Q: The target is a DUF3868 domain-containing protein from Terrimonas sp.

Target sequence: MKILITYLVTLTIFTLSCFGQKSINLIMSIDNQIAVGSLSNIEITLINHDDIKESIEVSYYPGNLSISDSGYKKLLSADIKYMLLTFNYFENCKSGQKKYNYEIEVKKSWLENHFTVLNIYNTNKRQYKNVYMPLPSKNYTYEVIYPGGSVRRVTKKMLSNDCN

Starting binder: NRAILEAARRAIRIFEEANGGSDDEANRRFMRTLIRIFRRNGVPIFAKFTDDGRPYLFFSDDRR

A: All structures and binding effects here are predicted; none are measured.

Q: Would A11D+I14A+N27F+R29A likely compromise the binder's hold?

A: Yes, severely: no reliable complex is predicted. Binder Ala11 and Ile14 originally rest against target Phe115, so adding charge and trimming a hydrophobic side chain there may outweigh removing binder Arg29's repulsion with target Arg152. The starting binder remains the template, the best design so far.

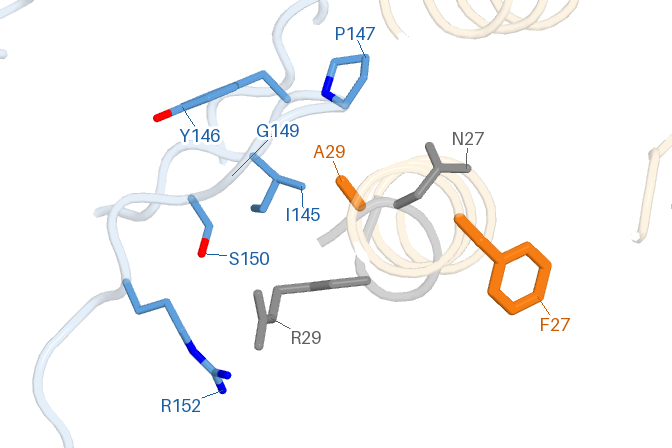
N27F and R29A overlaid on the earlier pose near target Pro147 and Arg152, with old side chains gray, new ones orange and target residues blue. The close-ups each come from a single predicted structure, whose polar contacts are dashed; some don't hold up in repeat predictions, and the text doesn't count them.

Q: Tell me what I14V+R29Q+R36I+N41L does to affinity.

A: It lowers predicted affinity sharply. Binder Arg36 hydrogen-bonds to target Asn32 and pairs with Glu143, while binder Asn41 hydrogen-bonds to the backbone of target Asn32 and Ile34. Their hydrocarbon replacements can do neither. The pose shifts, and binder Ala3 and Ile4 lose their packing.

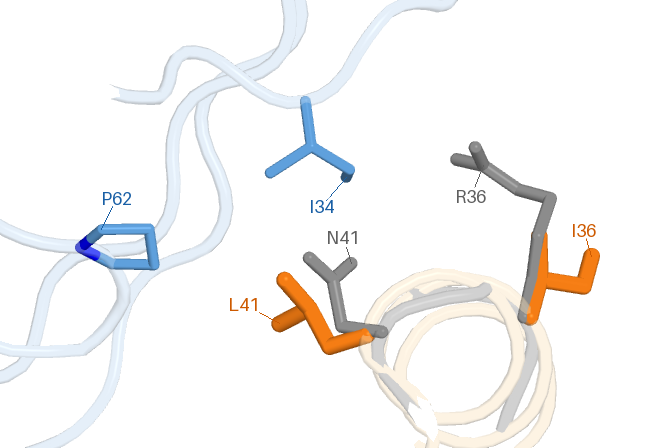
N41L and R36I with target Ile34 and Pro62, the old binder overlaid on the new pose.

Q: Compared with the template, does I4Y+N27R+T33L improve binding?

A: No, predicted binding declines steeply, leaving no trustworthy pose. Binder Ile4 normally fits against target Ile34 and Val36, and binder Thr33 against target Val117 and Ile145. Tyrosine may be too bulky at binder position 4, though any of the three substitutions could be responsible.

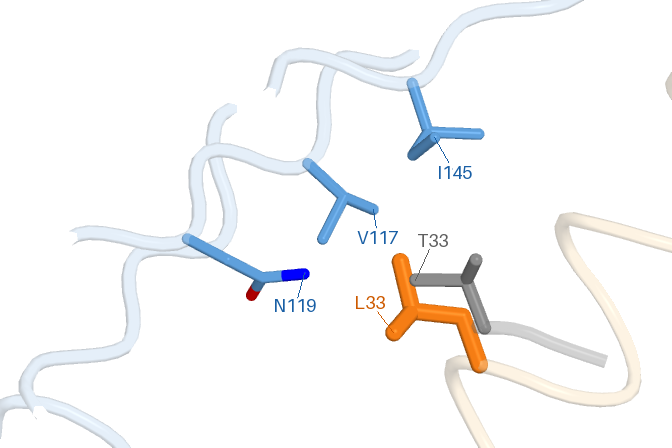
T33L beside target Val117, Asn119 and Ile145.

Q: How does I14Q+F30Y+T33Y stack up against the template?

A: Roughly level in predicted binding, so the template stays. Binder Tyr30 gains a hydrogen bond to target Phe115's backbone but stops packing on that residue. Binder Tyr33 keeps target Ile145 and loses Val117, and binder Gln14 still touches target Phe115. Gains and losses may cancel.

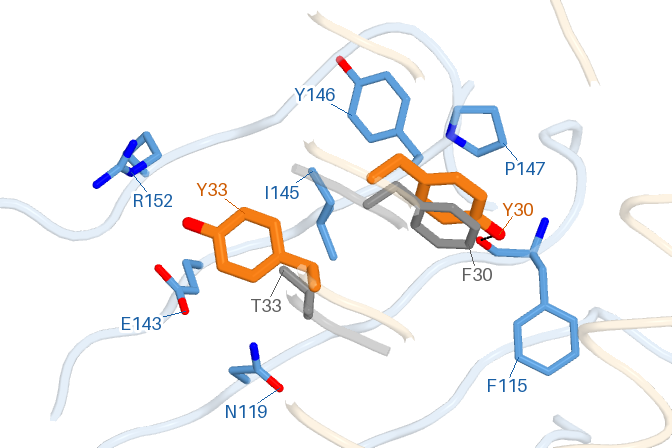
F30Y and T33Y near target Phe115, Ile145, Tyr146 and Pro147.

Q: Suppose I14D+A18L+A26D+T33D is introduced. What happens to binding?

A: Predicted binding stays put, as does the template. Binder Asp14 trades packing for a hydrogen bond to target Asn25, and binder Leu18 reaches target Pro147. Binder Asp26 adds target Gly149, while binder Asp33 retains only target Ile145. These sites seem able to accept charge, perhaps because they are partly exposed.

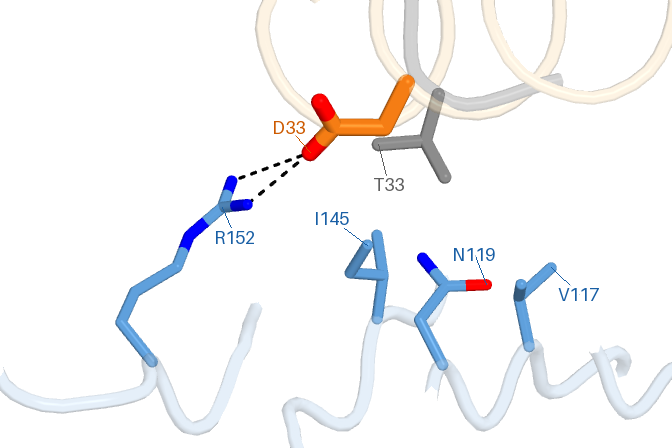
T33D near target Val117, Ile145 and Arg152.

Q: Is R29K+L34M+R36G likely to make the binder stickier?

A: No, likely less sticky. Binder Met34 reaches target Phe115, and binder Lys29 avoids target Arg152. However, Gly36 removes the binder's links to target Asn32 and Glu143, and glycine's flexibility may also weaken the second helix.

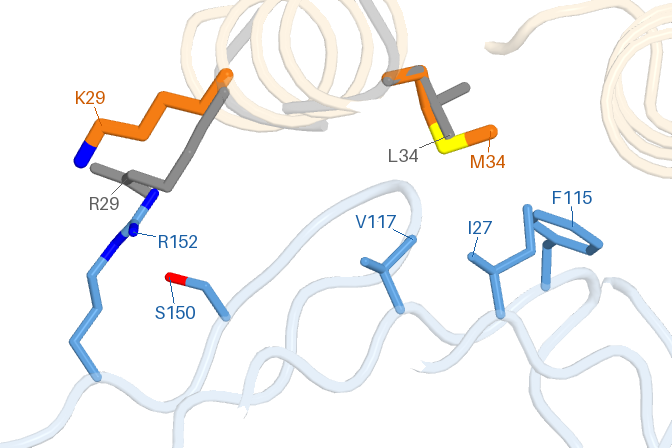
R29K and L34M with target Phe115, Val117 and Arg152.

Q: Would D24P+F30H+I37L likely compromise the hold?

A: Unlikely; it is predicted to tighten greatly, and this mutant becomes the template. Binder His30 preserves phenylalanine's packing on target Phe115, Ile145, Tyr146 and Pro147, and its ring nitrogen adds a hydrogen bond to the Phe115 backbone. Binder Leu37 touches target Ile27 as well as Ile34, and binder Leu34 settles against target Phe115 and Val117. Binder Pro24 has no lasting contact. Binder Arg36 loses its polar links, so these appear dispensable here.

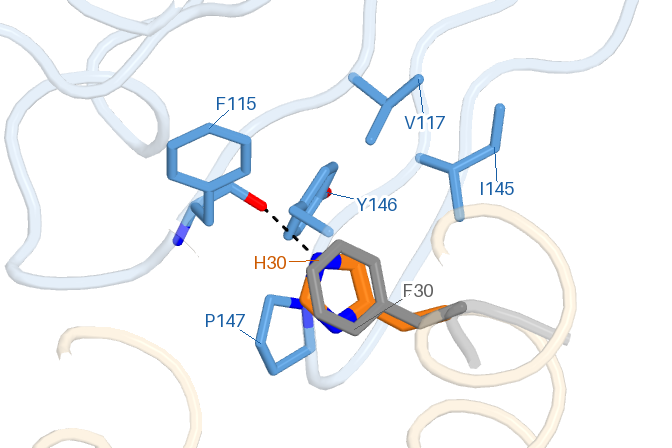
F30H among target Phe115, Ile145, Tyr146 and Pro147.

Q: Tell me what A7I+A11S+L37I+N41K does to affinity.

A: Predicted affinity drops heavily, with no dependable pose. Isoleucine may crowd target Pro62, where binder Ala7 fits, and lysine cannot copy the two-way backbone bonding of binder Asn41's amide. The mutant also puts a polar group beside target Phe115 and undoes binder Leu37, so the cause is unresolved.

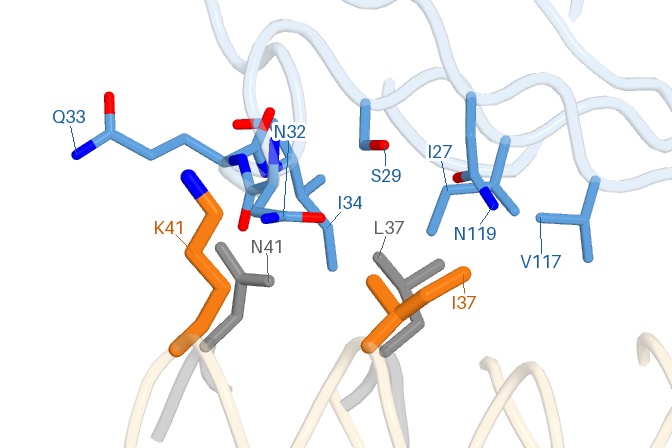
N41K and L37I overlaid on the earlier pose near target Ile27, Asn32 and Ile34.

Q: Against the template, does I14A+H30F+P44E+S60A improve binding?

A: No, predicted binding declines. Binder Phe30 packs broadly but cannot hydrogen-bond to target Phe115, and binder Ala14 no longer reaches target Asn25. The two loop substitutions make no steady contact. This fits a useful role for binder His30 without isolating it.

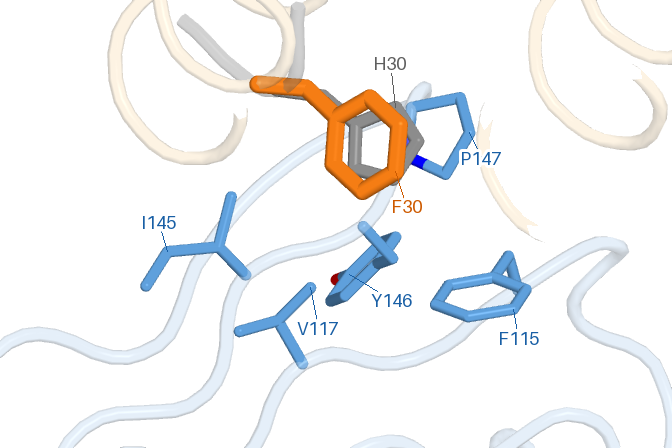
H30F beside target Phe115, Val117 and Ile145.

Q: How does A26D+N27M+T33V+F58Y stack up?

A: Ahead in predicted binding, making it the new template. Binder Val33 keeps threonine's contacts with target Val117 and Ile145, with a methyl replacing the hydroxyl, which plausibly suits these nonpolar neighbours. Binder Met27 and Asp26 both pack against target Pro147, and binder Leu37 gains target Val117. Binder Tyr58 stays off the interface. The credit belongs to the combination.

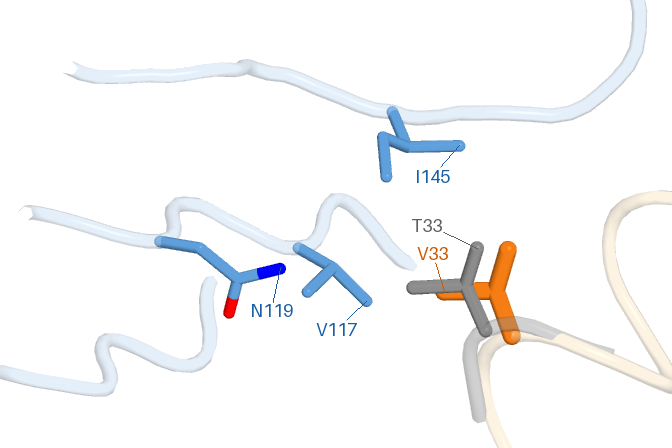
T33V beside target Val117, Asn119 and Ile145.

Q: Suppose A3L+I4T+L37N+N41D is introduced. What happens?

A: Predicted binding decreases drastically, and no convincing complex forms. Binder Ile4 and Leu37 both cover target Ile34, and polar replacements probably serve that hydrophobic patch poorly. Aspartate also lacks the hydrogen-bond donor of binder Asn41.

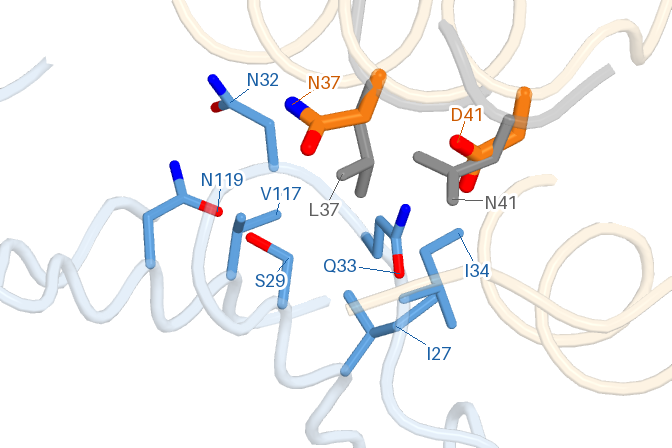
L37N and N41D overlaid on the earlier pose near target Ile27, Asn32, Ile34 and Val117.

Q: Is R2Q+I14V+R64Q likely to make the binder stickier?

A: No, likely unchanged, so the template stands. Binder Val14 keeps isoleucine's contacts with target Asn25, His114 and Phe115. The binder's two terminal-region positions have no stable contact before or after.

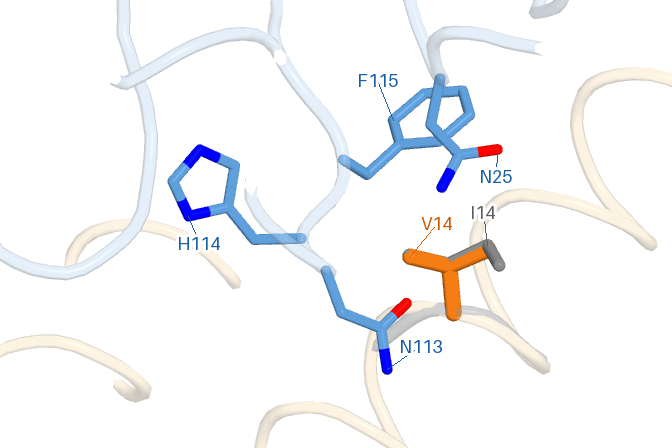
I14V beside target Asn25, His114 and Phe115.

Q: Would A11W+I14W+N41R likely compromise the hold?

A: Yes, the predicted loss is large. Both binder tryptophans touch target Phe115, but the pose moves, possibly to accommodate their bulk, and binder Arg10 loses its hydrogen bond to target Asn25. Binder Arg41 keeps the backbone bond to target Ile34 but loses the one to Asn32.

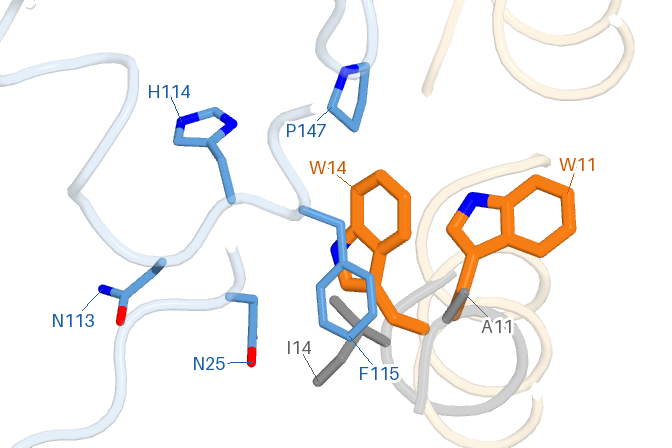
I14W and A11W near target Asn25, His114 and Phe115.

Q: Tell me what V33Y+L34I+N41I does to affinity.

A: It lowers predicted affinity greatly, and the pose becomes uncertain. Isoleucine cannot supply binder Asn41's hydrogen bonds, and may fit target Phe115 less well than binder Leu34 does. Tyrosine at binder position 33 was tolerated in an earlier combination, making it a weaker suspect.

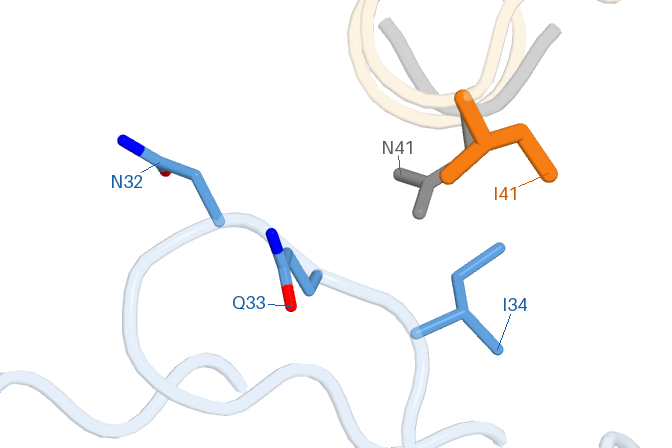
N41I overlaid on the earlier pose beside target Asn32, Gln33 and Ile34.

Q: Relative to the template, does I4M+S22M+M27F+F38Y improve binding?

A: No, predicted binding falls steeply, with no credible pose. Binder Phe38 lies against target Ile27 and Ile34, where an added hydroxyl could lack a partner. The mutant also reshapes binder Ile4 and Met27, which pack on target Val36 and Pro147 respectively.

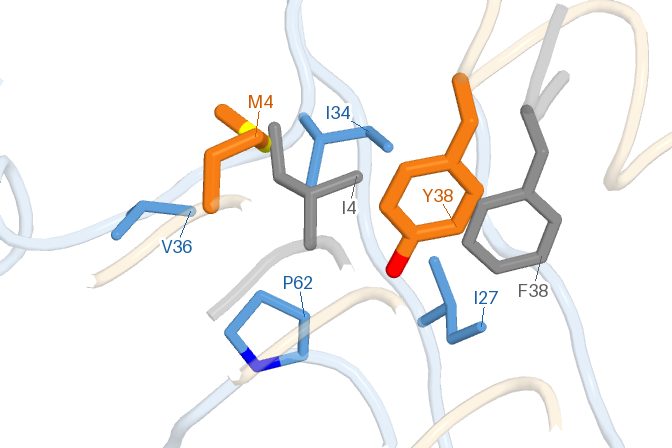
I4M and F38Y near target Ile27, Ile34, Val36 and Pro62.

Q: How does N1Y+M27V+L34W stack up?

A: Far behind in predicted binding, without a reliable complex. Tryptophan may overfill binder Leu34's space against target Phe115, and valine may fall short of target Pro147, which binder Met27 reaches. Binder Asn1 only grazes target Val36.

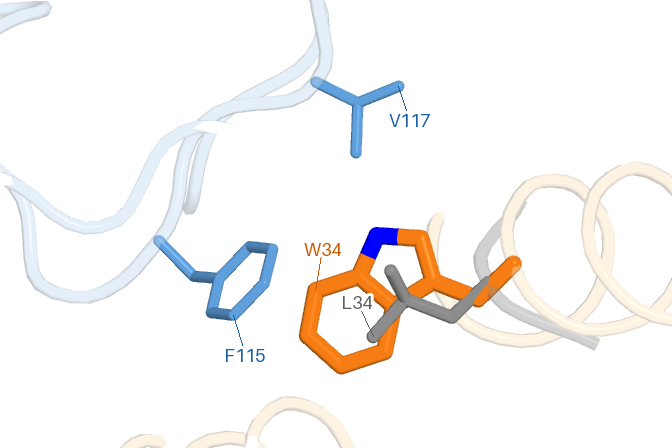
L34W beside target Phe115 and Val117.

Q: Suppose I4F+A7L+R10P+E17H is introduced. What happens?

A: Predicted binding decreases severely, again without a dependable pose. Proline cannot reproduce binder Arg10's hydrogen bonds to target Asn25 and the Gly63 backbone, and may kink the first helix. The mutant also enlarges binder Ile4 and Ala7 and replaces binder Glu17, which hydrogen-bonds to target Asn113.

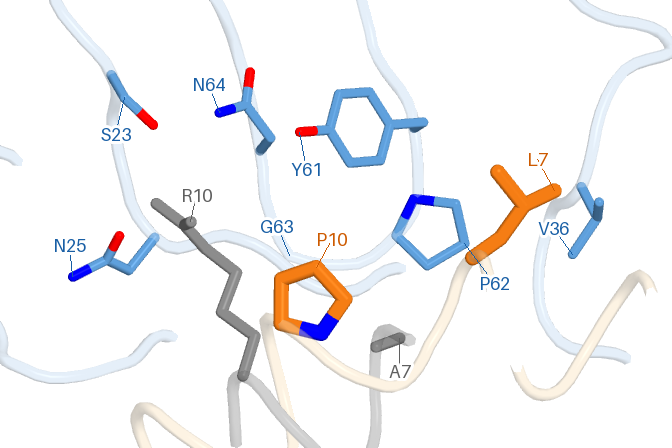
R10P and A7L near target Asn25, Pro62, Gly63 and Asn64.

Q: Which design is best overall?

A: The one carrying D24P+A26D+N27M+F30H+T33V+I37L+F58Y, predicted to bind far better than the start.

Final sequence: NRAILEAARRAIRIFEEANGGSDPEDMRRHMRVLIRLFRRNGVPIFAKFTDDGRPYLYFSDDRR

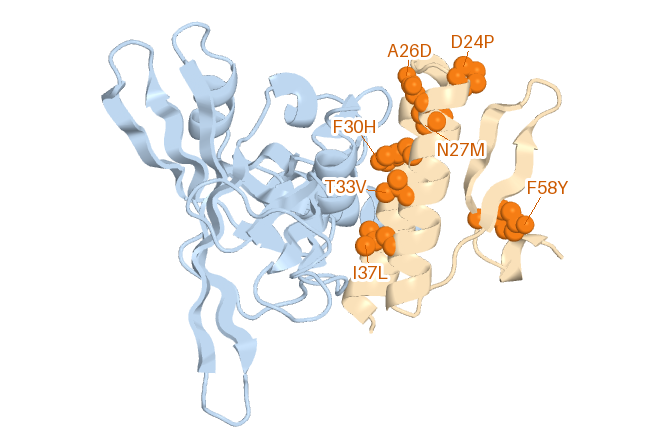
The final complex, with the target pale blue, the binder pale orange and side chains differing from the start as orange spheres.

Q: What does this target want from a binder?

A: The predictions favor two helices with closely fitted hydrophobic side chains: binder Ile4, Leu37 and Phe38 around target Ile34, binder Leu34 against target Phe115, and binder Val33 and Met27 by target Ile145 and Pro147 respectively. Small alanines appear to suit binder positions 7 and 11, while 14 and 33 tolerate some variety.

They also favor hydrogen bonds to the target's backbone: binder Arg10 to target Gly63, binder His30 to target Phe115, and binder Asn41 to target Asn32 and Ile34.

Every mutant replacing binder Ile4, Ala7, Ala11 or Asn41 fares much worse in the predictions, though always alongside other substitutions. That argues against altering those residues, adding bulk beside target Phe115, or putting polar groups on the patch around target Ile34.